The target is a universal stress protein, Sll1388-like, from Veneridae.

Target sequence: MAEGNAQRKVLIAMDGSKHATGAFEWFVKNMYKDSDTVIMVYCAESGDNLIQFSQLENPSVIPTMIAEHDKEVQKVLQTIDDIAKKHKVEHTVERLHQPAGESIVKAARDHKADIIVCGTRGLGVIRRTIMGSVSDYIVHHSHVPVLVCKLEDVTSE

Starting binder sequence: SDIEHQIKHIEKIIAQLEGAIVHKQFLLRNKDKHRPYLLKRARRANGESDDAEDSEEGKRRKVISYILNMIPALRNTIEQVREILAKKRALL

Modelled complex:
């Protein structure tokens, strides 16, 4: 849109990994436009498992574990915000809940995103050739184009 | 929302802790349901080896004392987790 007020809204799925950071950086280098609005989302691990049995036998650690998880999530959100600021990208950062695939697609719909950008997560033995379960879900359920950035071994030696 | 999911997660943790208390109270009433792992834990809590020599009544007393000490620890933990829960509810 050369003259309109319409902006392309880009939703970028971040998981705190170097793979997601690489997908963001690739998008910024190769596809980002100054008129874009970027919505960066992080789906924090919540764990459907509650307290493990051993923790019930040492319960004094549980409040600390909850607080440490909250701090880790905030650290990831701050890192995502810092990455986007470093690249001078107009953005927002939003925390989502599990399950990740459903929440990311819903967030794209709610924000009226024009495209979803995601990386791949290495899973199991054949990580180089397998799309992660989250990105697979997004590709199958998204109502908008999905860019899957497969940046194999970006730091490999 | 995300804060609502966090609240539900913490509520489940509290329910687990409450269930642990109920289970410990059951074990106090049903001494014939004590399992060997409870003696191992009682000995570890006292700084004792697994092969400490105890009479059968001595073993039972160690398990009972361990269980009696665990209930207040669980209650204190629940109170601390309830404080965390209250702070998260205030964010709604």
């Amino acid at each position: 849109m050369a003259e309109g007020n319409a902006q392309r809204k880009v939703l970028i799925a971040m998981d705190g990994s170097k793979h997601a950071t690489g997908a963001f950086e690739w998008f910024v280098k190769n596809m980002y436009k100054d008129s874009d609005t970027v919505i960066m989302v992080y789906c924090a691990e919540s764990g459907d498992n509650l307290i493990q049995f051993s923790q019930l036998e040492n319960p004094s650690v549980i409040p600390t574990m909850i607080a440490e998880h909250d701090k880790e999530v905030q650290k990831v959100l701050q890192t995502i915000d810092d990455i986007a600021k470093k690249h001078k990208v107009e953005h927002t950062v939003e925390r989502l809940h599990q399950p990740a695939g459903e929440s990311i697609v819903k967030a794209a719909r709610d924000h009226k995103a024009d495209i979803i950008v995601c990386g791949t997560r290495g899973l199991g033995v054949i990580r180089r050739t397998i799309m992660g379960s989250v990105s697979d879900y997004i590709v199958h359920h998204s109502h908008v184009p999905v860019l899957v950035c497969k940046l194999e071994d970006v730091t490999s030696e | 929302s995300d804060i609502e999911h966090q609240i539900k997660h913490i509520e489940k943790i509290i329910a687990q802790l409450e269930g642990a208390i109920v289970h410990k109270q059951f074990l106090l009433r049903n001494k014939d349901k004590h399992r060997p792992y409870l003696l191992k834990r009682a000995r570890r809590a006292n700084g004792e080896s697994d092969d400490a020599e105890d009479s059968e009544e001595g073993k039972r007393r160690k398990v009972i004392s361990y269980i009696l000490n665990m209930i207040p620890a669980l209650r204190n933990t629940i109170e601390q987790v309830r404080e965390i829960l209250a702070k998260k509810r205030a964010l709604l």

All structures and effects on binding here are computed predictions, untested by experiment.

Q: Is the H5Y+A20I+L74V+K88G design predicted to bind more strongly than the starting binder?

A: No, it appears to bind far more weakly. In the parent sequence, His5 hydrogen-bonds to target His97, Ala20 grazes Leu56, Leu74 rests on Pro59, and Lys88 pairs with Asp70. The variant cannot be placed reliably, so no single change can be blamed.

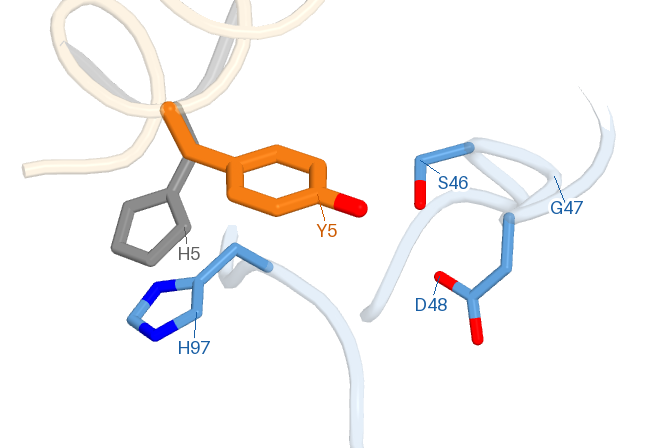
H5Y overlaid on the parent's pose near target Ser46, Gly47, Asp48 and His97, with the old side chain gray, the new orange and the target blue. In every panel, a dashed line is a polar contact in that particular model; only those that persist from model to model count as bonds in the text.

Q: Is predicted binding impaired by H5F+K12R+R41L+L74I?

A: Yes, it is impaired. Binder Phe5 still meets target His97 but cannot hydrogen-bond, and Leu41 gives up arginine's salt bridge to Glu57 and contact with Phe53. Binder Ile74 stays on Pro59, while Arg12 only brushes Asp48. The lost polar bonds may be the cost.

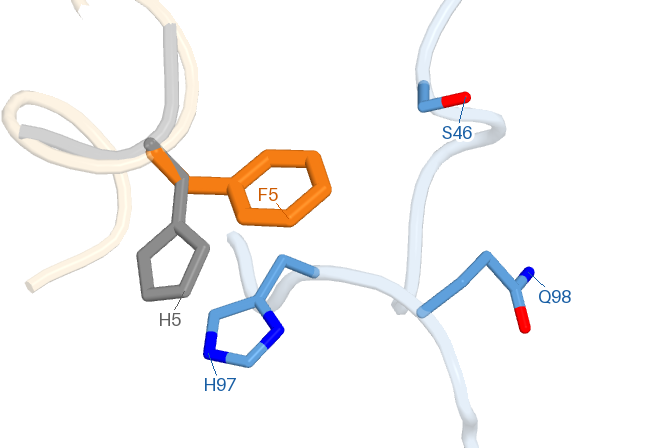
H5F beside target Ser46, His97 and Gln98.

Q: Does T77A undermine what the parent sequence already does well?

A: No, it is predicted to keep pace. Alanine loses threonine's hydrogen bond to the target's Pro59 backbone and its contact with Ile62, but still touches Pro59 and Pro63, and binder Val81 now reaches Pro63. The hydroxyl seems dispensable. The starting sequence remains the parent.

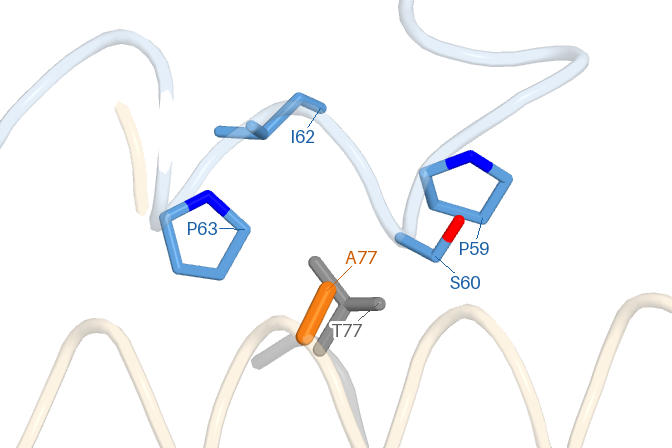
T77A beside target Pro59, Ser60, Ile62 and Pro63.

Q: Is the H9S design predicted to bind more strongly?

A: Yes, it appears to. On the binder's first helix, His9 only skims target Ser46, Gly47 and Leu50. Serine hydrogen-bonds to the backbone of Gly47 and Asp48 and to the Asp48 side chain, probably because a short polar group fits where a ring cannot. Binder Ile13 gains contact with Asp48, though Gln6 eases off Arg95 and Gln16 off Ile51. H9S is carried forward.

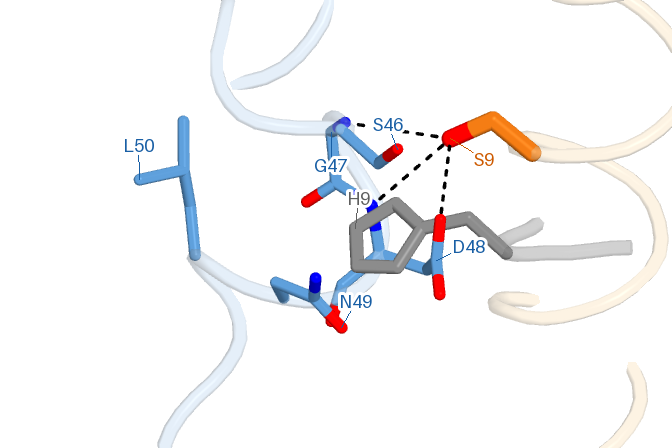
H9S beside target Ser46, Gly47, Asp48, Asn49 and Leu50.

Q: Is binding expected to suffer with Q6H?

A: No, it is preserved. Binder Gln6 only grazes target Asp70 and Arg95, and histidine just grazes Asp70. Salt bridges from binder Asp2 to Arg95 and binder Arg41 to Glu57 disappear at no evident cost. The change is not kept.

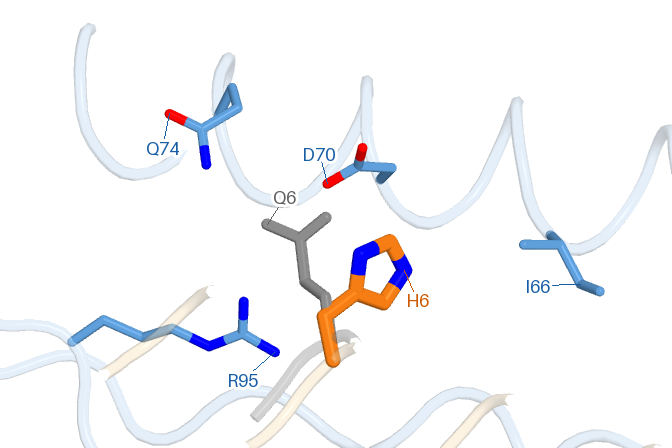
Q6H beside target Ile66, Asp70, Gln74 and Arg95.

Q: Does I10A+K31P+D54E+T77A undermine the parent sequence's predicted binding?

A: No, it builds on it greatly. Binder position 10 and loop positions 31 and 54 have no lasting target contact before or after. Ala77 stays on target Pro59, losing the hydrogen bond and the Pro63 contact. Elsewhere, binder Asp2 reaches target Leu77, and His5 lies against Arg95 and bonds to its backbone. The first helix may settle differently, but no single change can be credited, and T77A alone was neutral earlier. All four join H9S in the parent sequence.

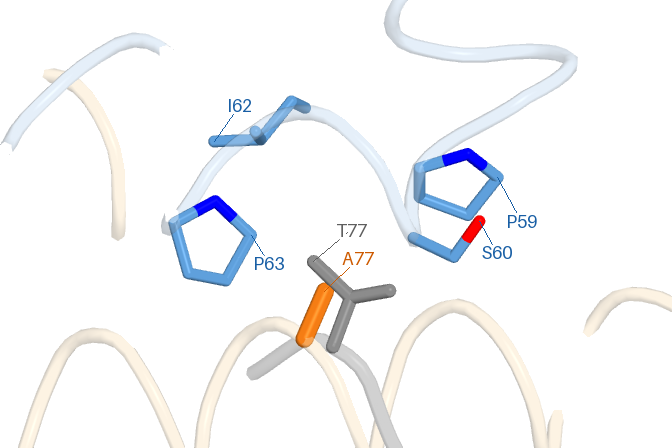
T77A beside target Pro59, Ser60, Ile62 and Pro63.

Q: Is the Q80F design predicted to bind more strongly?

A: No, it appears to bind far more weakly. Gln80, on the binder's third helix, rests on target Pro63. Phenylalanine adds Ile66, and that helix gains other contacts, but binder Asp2 loses Leu77 and His5 loses its hold on Arg95. The ring may improve local packing at the first helix's expense.

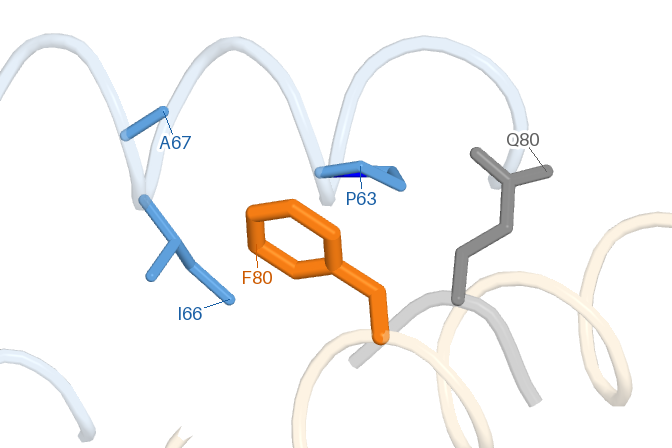
Q80F beside target Pro63, Ile66 and Ala67.

Q: Is modelled binding impaired by Y37R?

A: No, it is preserved. Tyr37, on the binder's second helix, lies against target Phe53, whereas arginine finds no lasting partner. Binder Arg41 picks up Phe53, which may compensate. The parent sequence keeps tyrosine.

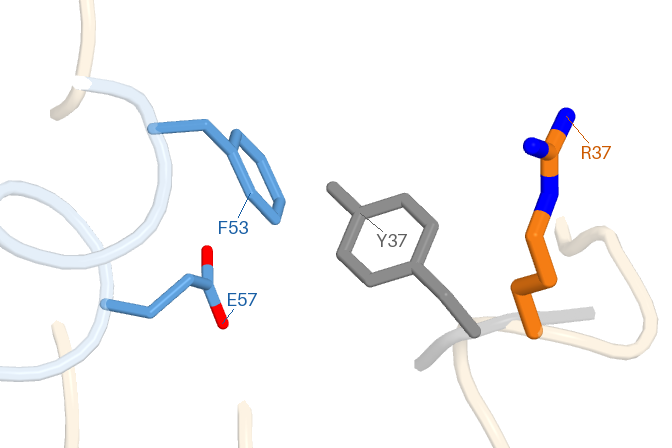
Y37R beside target Phe53 and Glu57.

Q: Does Q16W+K24Y+A77Y+Q80Y undermine what the parent sequence does well?

A: Yes, it is predicted to undermine it badly, and the variant finds no dependable position on the target. In the parent, Gln16 touches target Ile51, Lys24 pairs with Glu57, and Ala77 and Gln80 sit on Pro59 and Pro63. Crowding by large rings and the lost charge are both plausible causes.

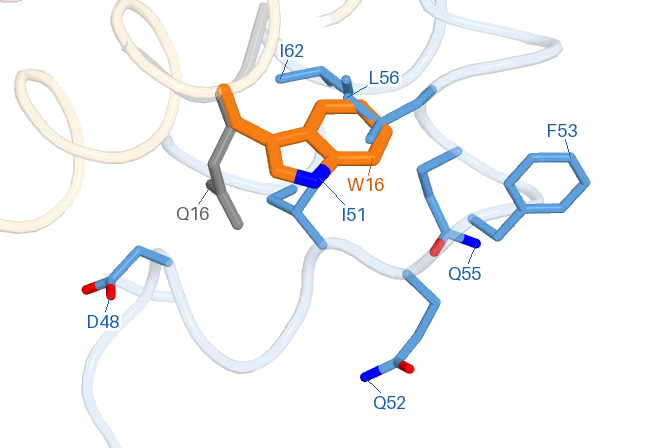
Q16W overlaid on the parent's pose near target Asp48, Ile51, Phe53 and Leu56.

Q: Is the K24R design predicted to bind more strongly?

A: No, it appears to bind more weakly. Arginine keeps lysine's salt bridge to target Glu57, and binder Ala73 gains Pro59, but binder His5 loses Leu96 and Leu17 loses Leu56. Despite the same charge, the larger group may nudge the first helix out of place.

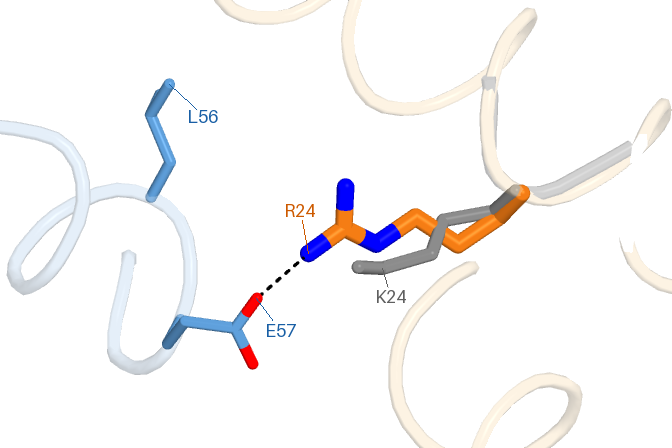
K24R beside target Leu56 and Glu57.

Q: Is predicted binding impaired by Q16R?

A: No, it is preserved. Like glutamine, arginine lies against target Ile51, and it adds hydrogen bonds to the backbone of Asp48 and Ile51. Binder Leu17 loses Leu56, however, perhaps cancelling the gain. The change is not adopted.

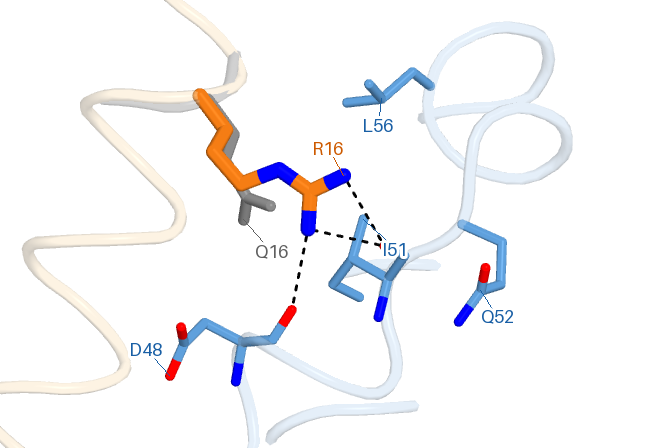
Q16R beside target Asp48, Ile51, Gln52 and Leu56.

Q: Does R41K undermine the parent sequence's expected hold on the target?

A: No, it keeps pace. Lysine still touches target Glu57 but lacks arginine's salt bridge. That bridge may be dispensable because binder Lys24 and Tyr66 also engage this glutamate. Arg41 stays in the parent.

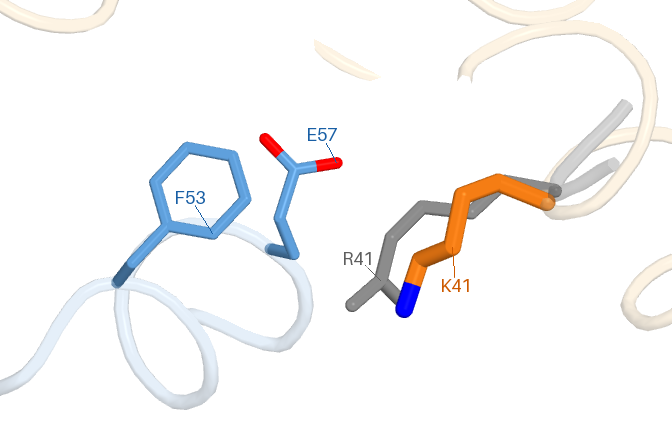
R41K beside target Phe53 and Glu57.

Q: Is the I13M+K24S+Y66F+K88R design predicted to bind more strongly?

A: No, it appears to bind far more weakly. In the parent sequence, Ile13 nestles among target Asp48, Ile51 and Ile66, Lys24 and Tyr66 bond to Glu57, and Lys88 pairs with Asp70. Removing both a charge and a hydroxyl from beside Glu57 could matter, but the variant's placement is too uncertain to tell.

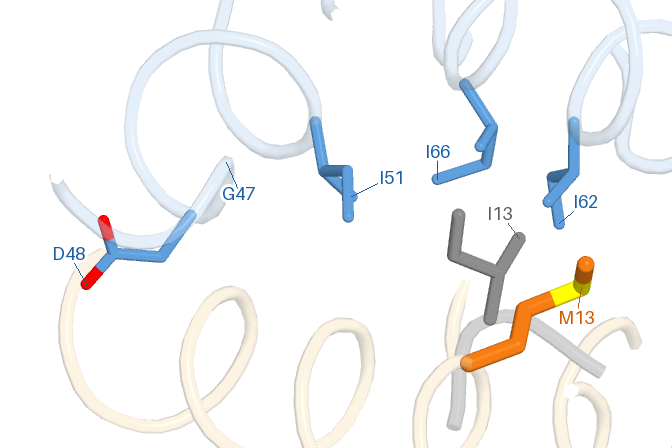
I13M beside target Gly47, Asp48, Ile51, Ile62 and Ile66.

Q: Is binding expected to be impaired by H5Q+Q16A+Y37F+M70N?

A: Yes, it is impaired. Binder Gln5 hydrogen-bonds to target Arg95 but lacks histidine's contacts with Leu96 and His97. Binder Ala16 lets go of Ile51, and Phe37 of Phe53. Asn70 trades methionine's packing against target Glu57 and Pro59 for a bond to the Glu57 backbone, and binder Arg41 loses its salt bridge. The new hydrogen bonds apparently do not repay these losses.

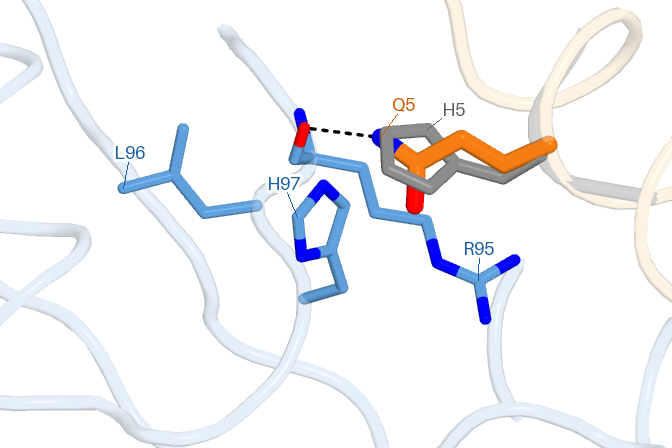
H5Q beside target Arg95, Leu96 and His97.

Q: Does D2I+Q6E+I13T+R41E undermine the parent sequence's predicted binding?

A: Yes, severely, and the binder sits differently. Its Ile2 loses aspartate's contacts with target Leu77 and Arg95, and Glu6 leaves Asp70. Binder Thr13 touches Pro63 instead of Asp48, Ile51 and Ile66, while Glu41 bonds to Gln52 instead of Glu57. Repulsion between the new acids and target Asp70 and Glu57 may contribute.

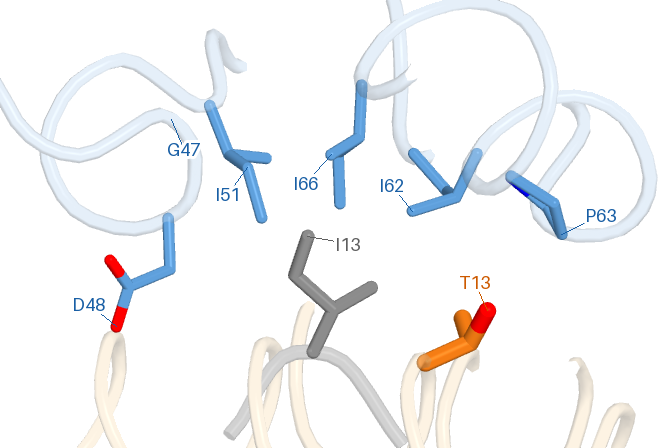
I13T beside target Asp48, Ile51, Pro63 and Ile66.

Q: Is the L17A design predicted to bind more strongly?

A: No, it appears to bind more weakly. Leu17, on the binder's first helix, meets target Leu56, which alanine seems too short to reach. Binder Ala73 gains Pro59, but that apparently cannot replace the hydrophobic contact between the leucines.

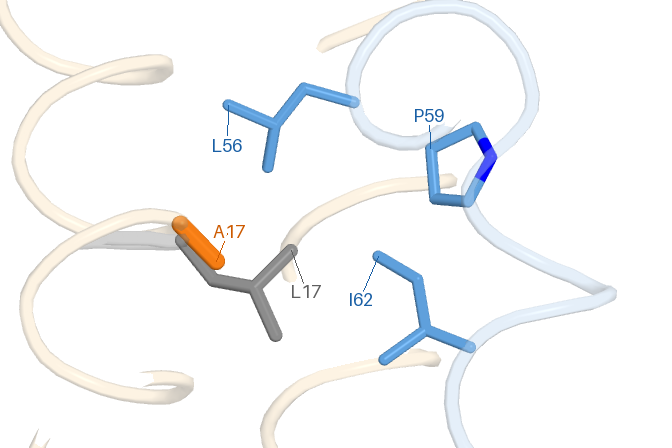
L17A beside target Leu56, Pro59 and Ile62.

Q: Is modelled binding impaired by Y37F?

A: No, it is preserved. Phenylalanine rests against target Phe53 as tyrosine does, suggesting that the hydroxyl adds little. The change is not kept.

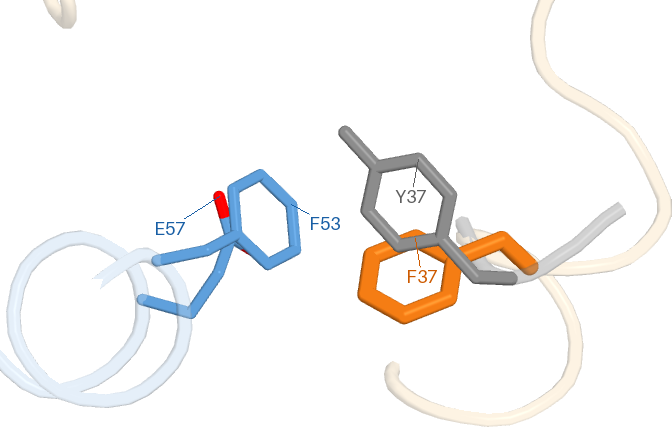
Y37F beside target Phe53 and Glu57.

The best design is H9S+I10A+K31P+D54E+T77A, predicted to bind far better than the start, with a confidently modelled interface.

Final binder sequence: SDIEHQIKSAEKIIAQLEGAIVHKQFLLRNPDKHRPYLLKRARRANGESDDAEESEEGKRRKVISYILNMIPALRNAIEQVREILAKKRALL

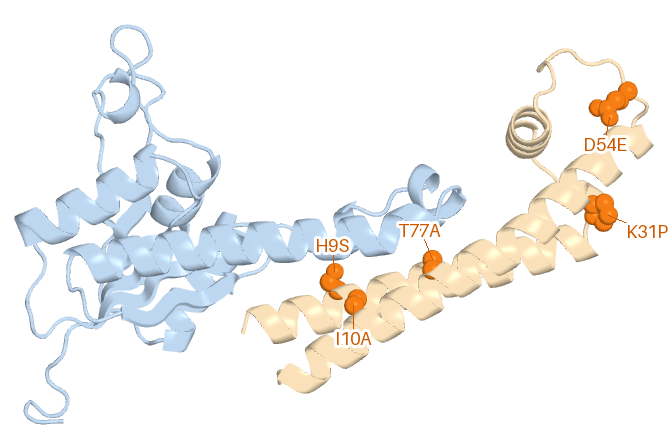
The final complex, with the target pale blue, the binder pale orange and side chains that differ from the start as orange spheres.

The predictions favor a first helix that fits closely along the target. They prefer a small hydrogen-bonding residue, binder Ser9, at target Gly47 and Asp48, and a sizeable hydrophobic one, Leu17, at Leu56. Binder Asp2 and His5 supply an acid and a polar ring for target Arg95 to His97, and Ile13 covers Ile51 and Ile66, although these three are never changed alone.

Target Glu57 is served by binder Lys24, preferred over arginine, and by the Tyr66 hydroxyl. On the binder's third helix, nonpolar Met70, Leu74, Ala77, Val81 and Ile84 cover target Pro59, Pro63 and Ile66, while Lys88 offers Asp70 a positive charge. Binder positions 6, 16, 37 and 41 tolerate the single changes tried.

The predictions disfavor phenylalanine at binder position 80 and trimming Leu17. Less certainly, since the evidence comes from combined changes, they argue against crowding the interface with aromatic rings, stripping target Glu57 of its polar partners, or facing the target's acids with more acids.